The target was acylphosphatase from Bacillaceae: MSELSAHLLVSGRVQGVGFRFTTQQKANEIGVVGWVKNNPDGRVEIEVEGDVESVYTFIDAIKAGPSPSAKVEDVDIDVSEEITGYRSFKITN

The starting antibody Fv, numbered sequentially along each chain: VH: QVQLQESGPGLVKPSETLSLTCTVSGFSLSKYKDHWVRQAPGKGLEWLGVIDSKGNTAYNTPFTSRLTISVDTSKNQFSLKLSSVTAADTAVYYCAREDSNFKIHWGQGTLVTVSS VL: EIVLTQSPDFQSVTPKEKVTITCRASQSVFYGLHWYQQKPDQSPKLLIKHASNRLSGIPSRFSGSGSGTDFTLTINSLEAEDAATYYCQQLLNYPLTFGQGTKLEIK

Predicted starting complex, target first:
Amino acid sequence: MSELSAHLLVSGRVQGVGFRFTTQQKANEIGVVGWVKNNPDGRVEIEVEGDVESVYTFIDAIKAGPSPSAKVEDVDIDVSEEITGYRSFKITN
Amino acid sequence: QVQLQESGPGLVKPSETLSLTCTVSGFSLSKYKDHWVRQAPGKGLEWLGVIDSKGNTAYNTPFTSRLTISVDTSKNQFSLKLSSVTAADTAVYYCAREDSNFKIHWGQGTLVTVSS
Amino acid sequence: EIVLTQSPDFQSVTPKEKVTITCRASQSVFYGLHWYQQKPDQSPKLLIKHASNRLSGIPSRFSGSGSGTDFTLTINSLEAEDAATYYCQQLLNYPLTFGQGTKLEIK
Repeated sequence: MSELSAHLLVSGRVQGVGFRFTTQQKANEIGVVGWVKNNPDGRVEIEVEGDVESVYTFIDAIKAGPSPSAKVEDVDIDVSEEITGYRSFKITN
Repeated sequence: QVQLQESGPGLVKPSETLSLTCTVSGFSLSKYKDHWVRQAPGKGLEWLGVIDSKGNTAYNTPFTSRLTISVDTSKNQFSLKLSSVTAADTAVYYCAREDSNFKIHWGQGTLVTVSS
Repeated sequence: EIVLTQSPDFQSVTPKEKVTITCRASQSVFYGLHWYQQKPDQSPKLLIKHASNRLSGIPSRFSGSGSGTDFTLTINSLEAEDAATYYCQQLLNYPLTFGQGTKLEIK
């Protein structure tokens, strides 16, 4: 079975610019599940699960900036085959 | 804490079967992939094959007719058999275990020389 | 089979310099690429997994970047202990393959 989990930490101008909403829309469009939230340090944190190509496609979308108002400067990516089993993609903070 | 150690004969005659065992110690994992990789003297790394904890295998194309990788989960061991060896099979042989987070634990390697 | 081509094959470098090693894949591997360091008479050591994720215990001067077909390993201020051979490896498709290696030596 080819499923991946990825944990992303996104740096840049990524809070207060519609980033979490457009991330959720992109996740739904690609067909991946997980969550996105704002961190107190100004970064956005994401966890995503799906088939291999969908997860990689989602990572590309985040690096490119899913919102025209956002400026993504760095994405710290940690990939795993451990699946939590989320049923949707949610904004959690 | 995971440690891997290769064991087996260091000298094998041409046309015979090279046989190695990798013993894994430390914490036992329920989901992992076990690899064999070799390196001829002065050359680069060559992936030979993999076996998962359920016994599913994949082998590098040149070795599909000569290579068998097997696992003994009760002993936390996995093995390599390479038949019909020639001098071209002289190399350091490494075993490695890949966990579900893509971390890889390597053995120290063992030199196998194929010579009359 | 996915062929990985590293550049350069060999580089003689001065301590404190920035070193860049490239790995080009014959077809997209997305982010499925590892970087290894191998010192003489030692087993390979995984430095960076999935293009950019530096493992714990690896000095912060090491970084990786890229996706698809073009990947870079950077050593931002070379130290003497970094003299070694560096390999990329793709993990997308069997057979798994390594680049040919890049040997770094200290001037």

All structures and effects described here were predicted by a model, and none was tested experimentally.

The first mutant changed light-chain phenylalanine 30 to arginine and asparagine 53 to threonine. Phe30 had rested against the target's Glu53 and Tyr56, while Asn53 hydrogen-bonded to its Ile77 backbone and Asp78. Computed binding went up, making this the incumbent, the design to beat. Arg30 kept the Tyr56 contact, formed salt bridges with Glu53 and Asp60, and hydrogen-bonded to target Thr57; Thr53 preserved the backbone bond. A positive charge probably suited this acidic helix, though neither substitution was tested alone.

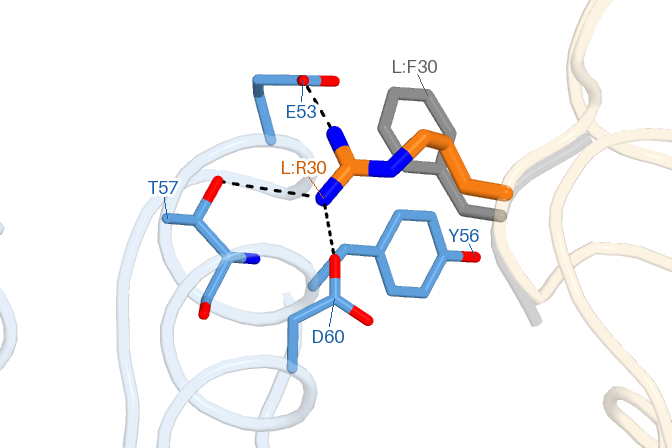
Light-chain phenylalanine 30 (gray) to arginine (orange), with target Glu53, Tyr56, Thr57 and Asp60 (blue). The close-ups each come from a single predicted structure, whose polar contacts are dashed; only those that persist from model to model count as bonds in the text.

Next came heavy-chain leucine 29 to glycine and asparagine 101 to arginine. Leu29 had no lasting target contact; Asn101 hydrogen-bonded to target Ser80. The pair came out ahead in the prediction and was kept. Gly29 made no contact, but Arg101 formed salt bridges with target Asp78 and Glu82, suggesting another good charge match.

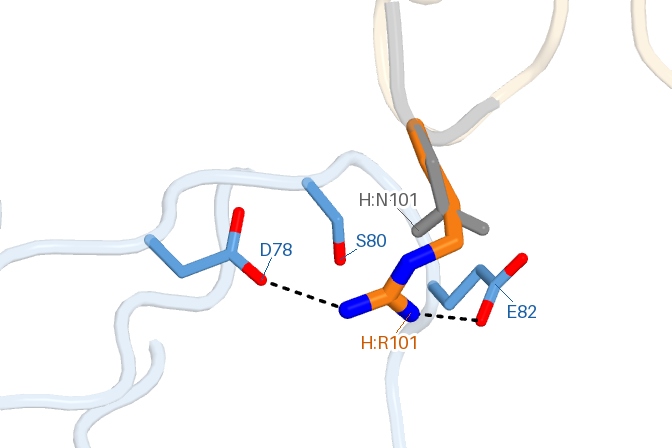
Heavy-chain asparagine 101 to arginine, with target Asp78, Ser80 and Glu82.

Light-chain leucine 91 to isoleucine altered a residue without stable target contact. The substitution was expected to help and joined the incumbent. Ile91 did not engage the target either, so contacts left the gain unexplained.

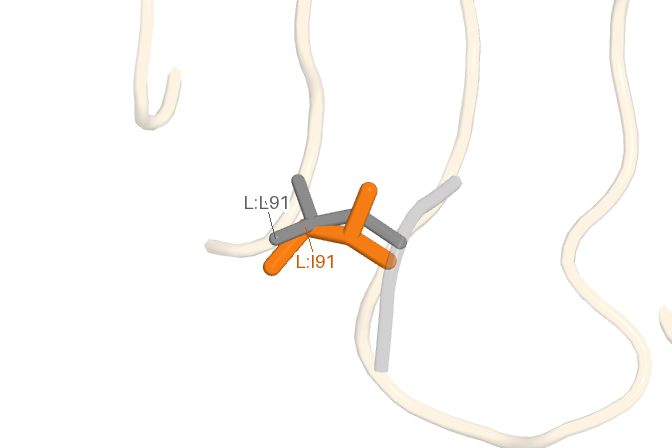
Light-chain leucine 91 to isoleucine, with no target residue nearby.

Heavy-chain lysine 31 to glycine, serine 100 to threonine and phenylalanine 102 to leucine accompanied light-chain histidine 50 to asparagine. On the target, Lys31 had bonded to Glu81's backbone, Ser100 to that backbone and Glu82, and His50 had touched Val79; Phe102 lay across Leu4, Val79, Ser80 and Glu81. Computed binding went down sharply. Thr100 and Asn50 preserved their predecessors' contacts, but Gly31 lost its bond and Leu102 missed Leu4 and Ser80. Leucine may have been too small to replace the ring.

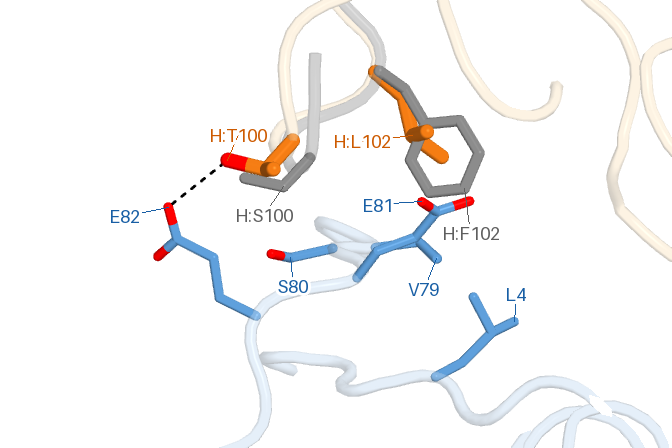
Heavy-chain serine 100 to threonine and phenylalanine 102 to leucine, with target Leu4 and Val79 through Glu82.

Another mutant paired heavy-chain glutamate 98 to lysine with serine 100 to tyrosine. Glu98 had sat near the like-charged target Glu81, whose backbone Ser100 held. It came out far behind in the prediction. Lys98 found no partner, Tyr100 merely leaned on target Glu82, and heavy-chain Lys31 and light-chain Lys49 lost bonds to the target's backbone. Lost hydrogen bonds plausibly outweighed any relief from repulsion.

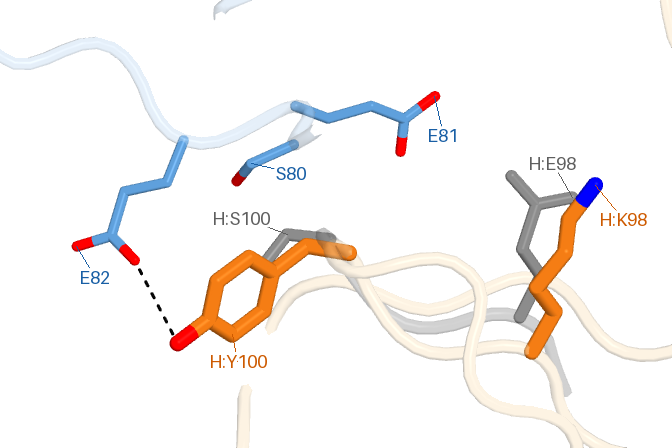
Heavy-chain serine 100 to tyrosine and glutamate 98 to lysine, with target Ser80, Glu81 and Glu82.

Heavy-chain arginine 101 to asparagine and phenylalanine 102 to arginine were combined with light-chain threonine 53 to asparagine and leucine 92 to tyrosine. The old residues had met, respectively, the target's Glu82, Leu4–Val79 patch, Ile77 backbone and Tyr56. The combination was expected to hurt greatly. Although Asn53 and Tyr92 added hydrogen bonds, the Glu82 salt bridge vanished and Arg102 only grazed Val79 and Glu81. A charged group probably fitted that hydrophobic patch poorly.

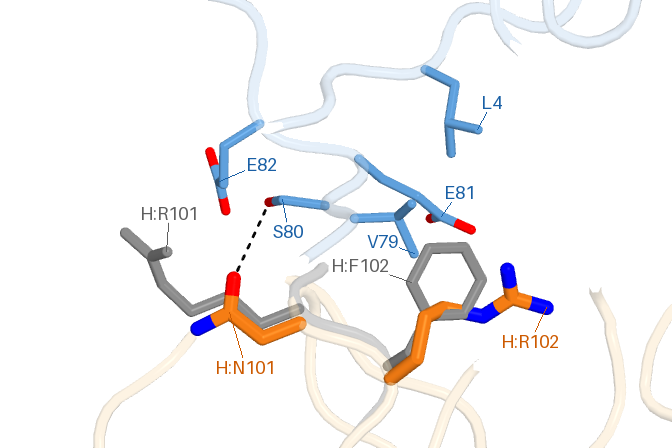
Heavy-chain phenylalanine 102 to arginine and arginine 101 to asparagine, with target Leu4 and Val79 through Glu82.

Heavy-chain lysine 31 to tyrosine came with light-chain arginine 30 to tryptophan, histidine 50 to tryptophan and threonine 53 to isoleucine. The target partners had been, in order, Glu81's backbone, the acidic helix, Val79 and Ile77's backbone. Computed binding dropped steeply. Trp50 spread over target Leu4, Val52, Tyr56 and Val79, but the replaced residues' salt bridges and hydrogen bonds disappeared, and light-chain Tyr31 lost some packing. Extra nonpolar surface apparently could not compensate.

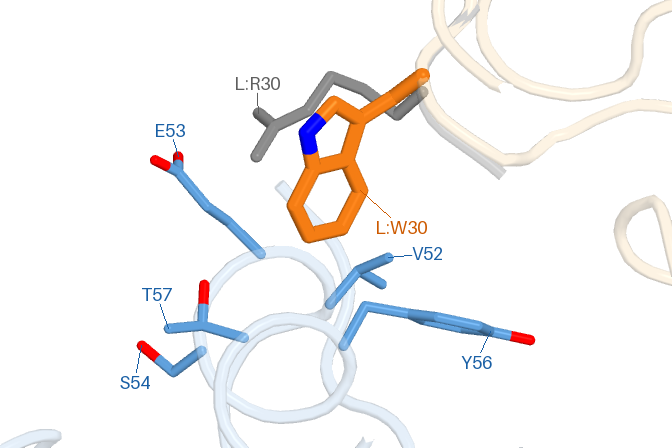
Light-chain arginine 30 to tryptophan near target Val52, Glu53 and Tyr56, with the old binder overlaid on the new pose.

Heavy-chain arginine 101 to tyrosine and phenylalanine 102 to leucine replaced the partners of target Glu82 and the Leu4–Val79 patch. The prediction put this mutant far behind. Tyr101 touched Glu82 without pairing with its charge, and Leu102 again fell short of Leu4; either loss could have mattered.

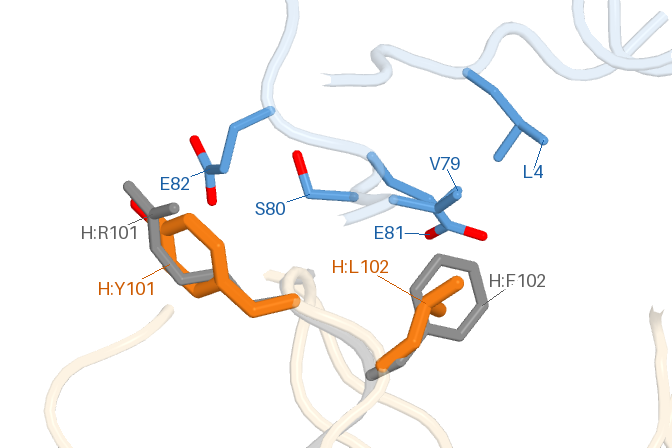
Heavy-chain phenylalanine 102 to leucine and arginine 101 to tyrosine, with target Leu4 and Val79 through Glu82.

The following mutant carried heavy-chain lysine 33 to leucine and serine 100 to methionine, plus light-chain tyrosine 31 to valine and leucine 92 to phenylalanine. Lys33 had formed a salt bridge with target Glu81, beside Ser100's hydrogen bonds. Tyr31 had covered target Tyr56, Ile59, Asp60 and Lys63, and Leu92 had touched Tyr56. These substitutions were expected to hurt badly. No reliable pose emerged, perhaps because anchors on both the target's loop and its helix were removed.

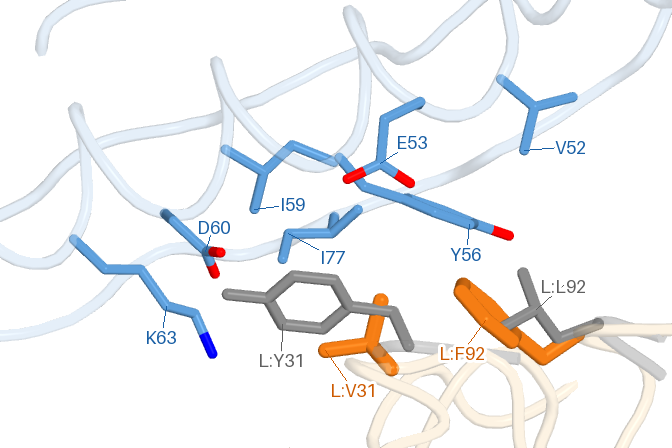
Light-chain leucine 92 to phenylalanine and tyrosine 31 to valine, overlaid on the earlier pose near target Tyr56, Ile59 and Asp60.

Heavy-chain isoleucine 104 to threonine changed a residue with no persistent target contact. Computed binding stayed about level, and the incumbent remained. Thr104 was equally unengaged, which likely explained the tolerance.

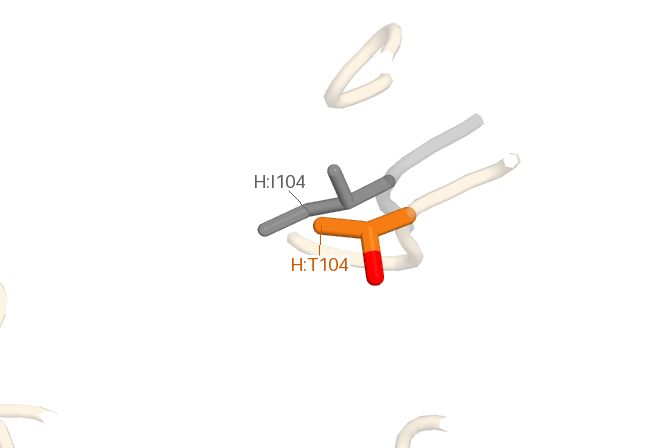
Heavy-chain isoleucine 104 to threonine, with no target residue nearby.

Heavy-chain glutamate 98 to glutamine and arginine 101 to asparagine joined light-chain arginine 30 to phenylalanine and threonine 53 to asparagine. Glu98 had neighboured target Glu81, the arginines had paired with target Glu82, Glu53 and Asp60, and Thr53 had bonded to target Ile77. This mutant finished far behind in the prediction. The pose shifted, Gln98 only brushed Glu81, and the arginines' salt bridges were gone, again suggesting that complementary charge mattered.

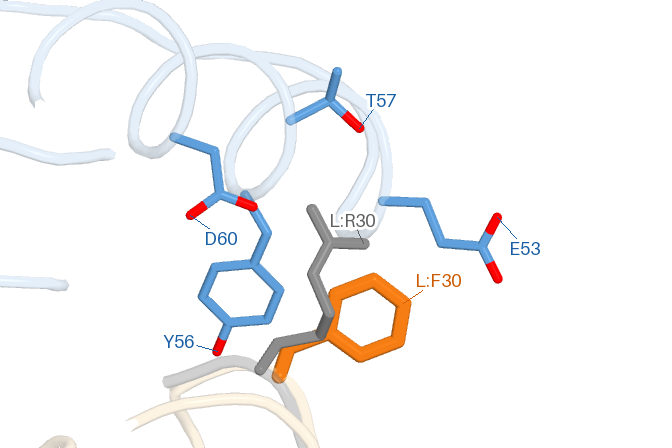
Light-chain arginine 30 to phenylalanine, with target Glu53, Tyr56, Thr57 and Asp60.

Heavy-chain lysine 33 to glycine and phenylalanine 102 to tyrosine altered the residues pairing with target Glu81 and covering the Leu4–Val79 patch. Computed binding went far down, and the model could not place the antibody convincingly. The missing charge or the added hydroxyl might have been responsible.

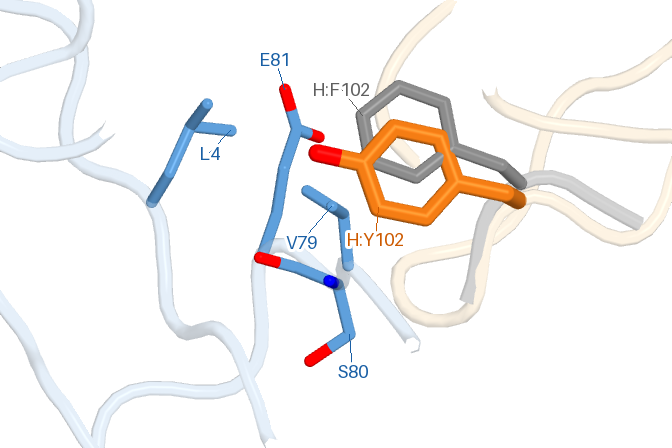
Heavy-chain phenylalanine 102 to tyrosine, overlaid on the earlier pose near target Leu4, Val79, Ser80 and Glu81.

Heavy-chain lysine 31 to serine was tried with light-chain tyrosine 31 to arginine. The lysine had bonded to target Glu81's backbone; the tyrosine had lain along the helix, hydrogen-bonding to target Asp60. Together the substitutions were expected to hurt severely. Without a trustworthy pose the cause was uncertain, but positive charge may have been a poor replacement for the ring's packing.

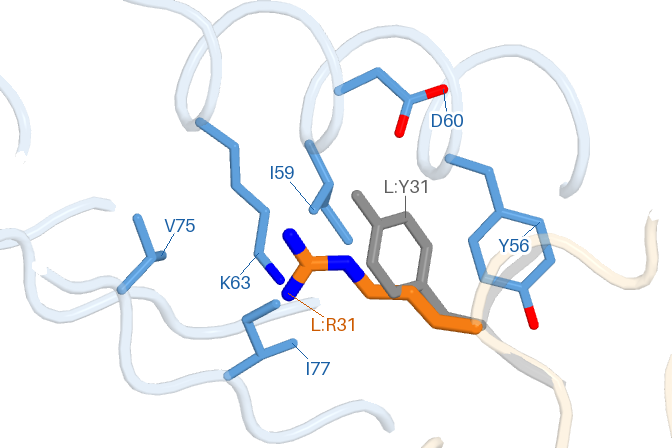
Light-chain tyrosine 31 to arginine, overlaid on the earlier pose near target Tyr56, Ile59, Asp60 and Lys63.

A heavy-chain mutant changed serine 30 to lysine, lysine 54 to aspartate, alanine 58 to asparagine and serine 100 to arginine. Only Ser100 had steadily contacted the target, at Glu81 and Glu82. The mutant came out ahead in the prediction and became the incumbent. Arg100 kept the backbone pairing with Glu81, added hydrogen bonds to target Ser80 and Glu81's backbone, and rested against both glutamates, while heavy-chain Lys31 lost its bond. The other new residues made no contact, so Arg100 was the likeliest contributor, though it was not isolated.

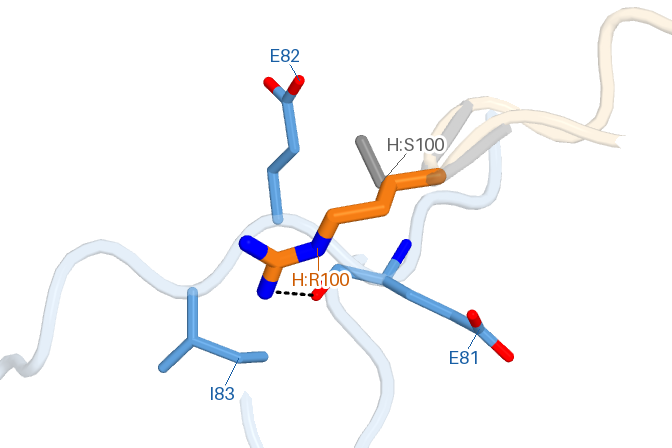
Heavy-chain serine 100 to arginine, with target Glu81, Glu82 and Ile83.

Heavy-chain arginine 101 to serine replaced the salt-bridge partner of target Glu82. Computed binding went down. Ser101 scarcely reached the target, and light-chain Leu92 left target Tyr56. Heavy-chain Arg100 took over the salt bridge, suggesting that Arg101's packing or additional charge also counted.

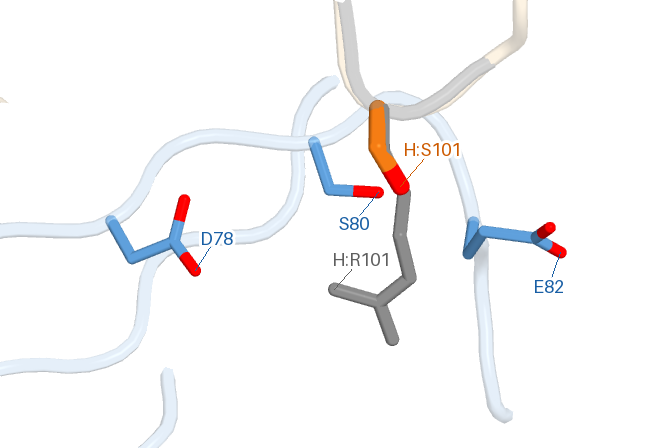
Heavy-chain arginine 101 to serine, with target Asp78, Ser80 and Glu82.

Heavy-chain arginine 100 to leucine and phenylalanine 102 to isoleucine accompanied light-chain arginine 30 to isoleucine and tyrosine 31 to phenylalanine. The heavy-chain pair had contacted target Leu4 and Val79 through Glu82, and the light-chain pair the acidic helix. The mutant fell far behind in the prediction, with no dependable pose. Removing the charges and hydroxyl plausibly left the target's acids short of partners.

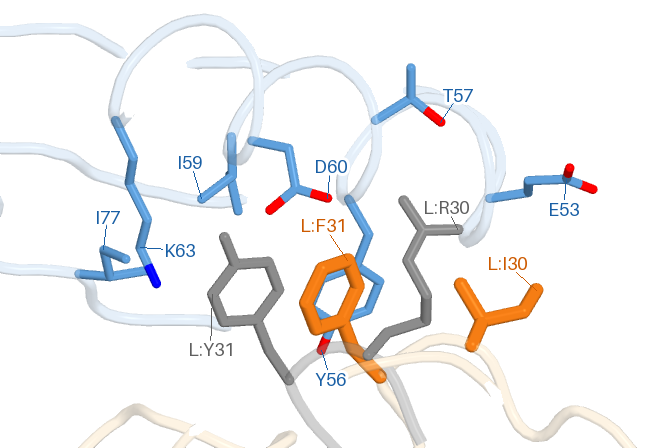
Light-chain tyrosine 31 to phenylalanine and arginine 30 to isoleucine, overlaid on the earlier pose near target Glu53, Tyr56 and Asp60.

The best design carried heavy-chain Gly29, Lys30, Asp54, Asn58, Arg100 and Arg101 with light-chain Arg30, Thr53 and Ile91. It had a confidently modelled interface and came out far ahead of the start in the prediction: VH: QVQLQESGPGLVKPSETLSLTCTVSGFSGKKYKDHWVRQAPGKGLEWLGVIDSDGNTNYNTPFTSRLTISVDTSKNQFSLKLSSVTAADTAVYYCAREDRRFKIHWGQGTLVTVSS VL: EIVLTQSPDFQSVTPKEKVTITCRASQSVRYGLHWYQQKPDQSPKLLIKHASTRLSGIPSRFSGSGSGTDFTLTINSLEAEDAATYYCQQILNYPLTFGQGTKLEIK

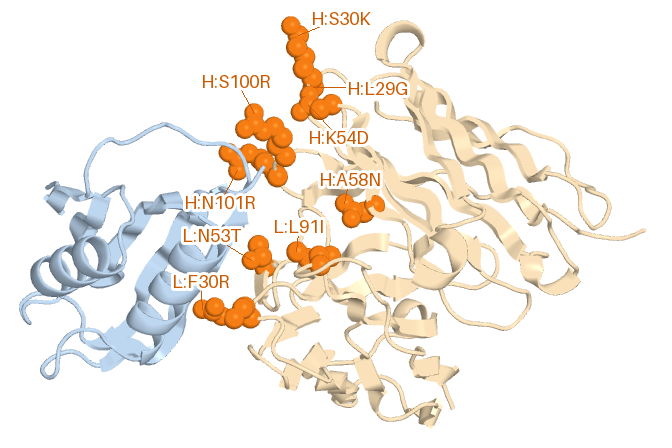
The final complex, with the target pale blue, the binder pale orange and side chains differing from the start as orange spheres.

Against this target, the predictions favored positive charges around well-fitted aromatic rings. On the heavy chain, that meant Lys33, Arg100 and Arg101 facing the target's Glu81–Glu82 loop, and Phe102 covering its Leu4 and Val79. On the light chain, it meant Arg30 and Tyr31 on the acidic helix, with Lys49 and a hydrogen-bonding residue at position 53 along the target's Ile77–Val79 strand. The predictions disfavored trading those charges for neutral or greasy side chains, and every mutant that replaced heavy-chain Phe102 or light-chain Tyr31 fell far behind, although always alongside other substitutions.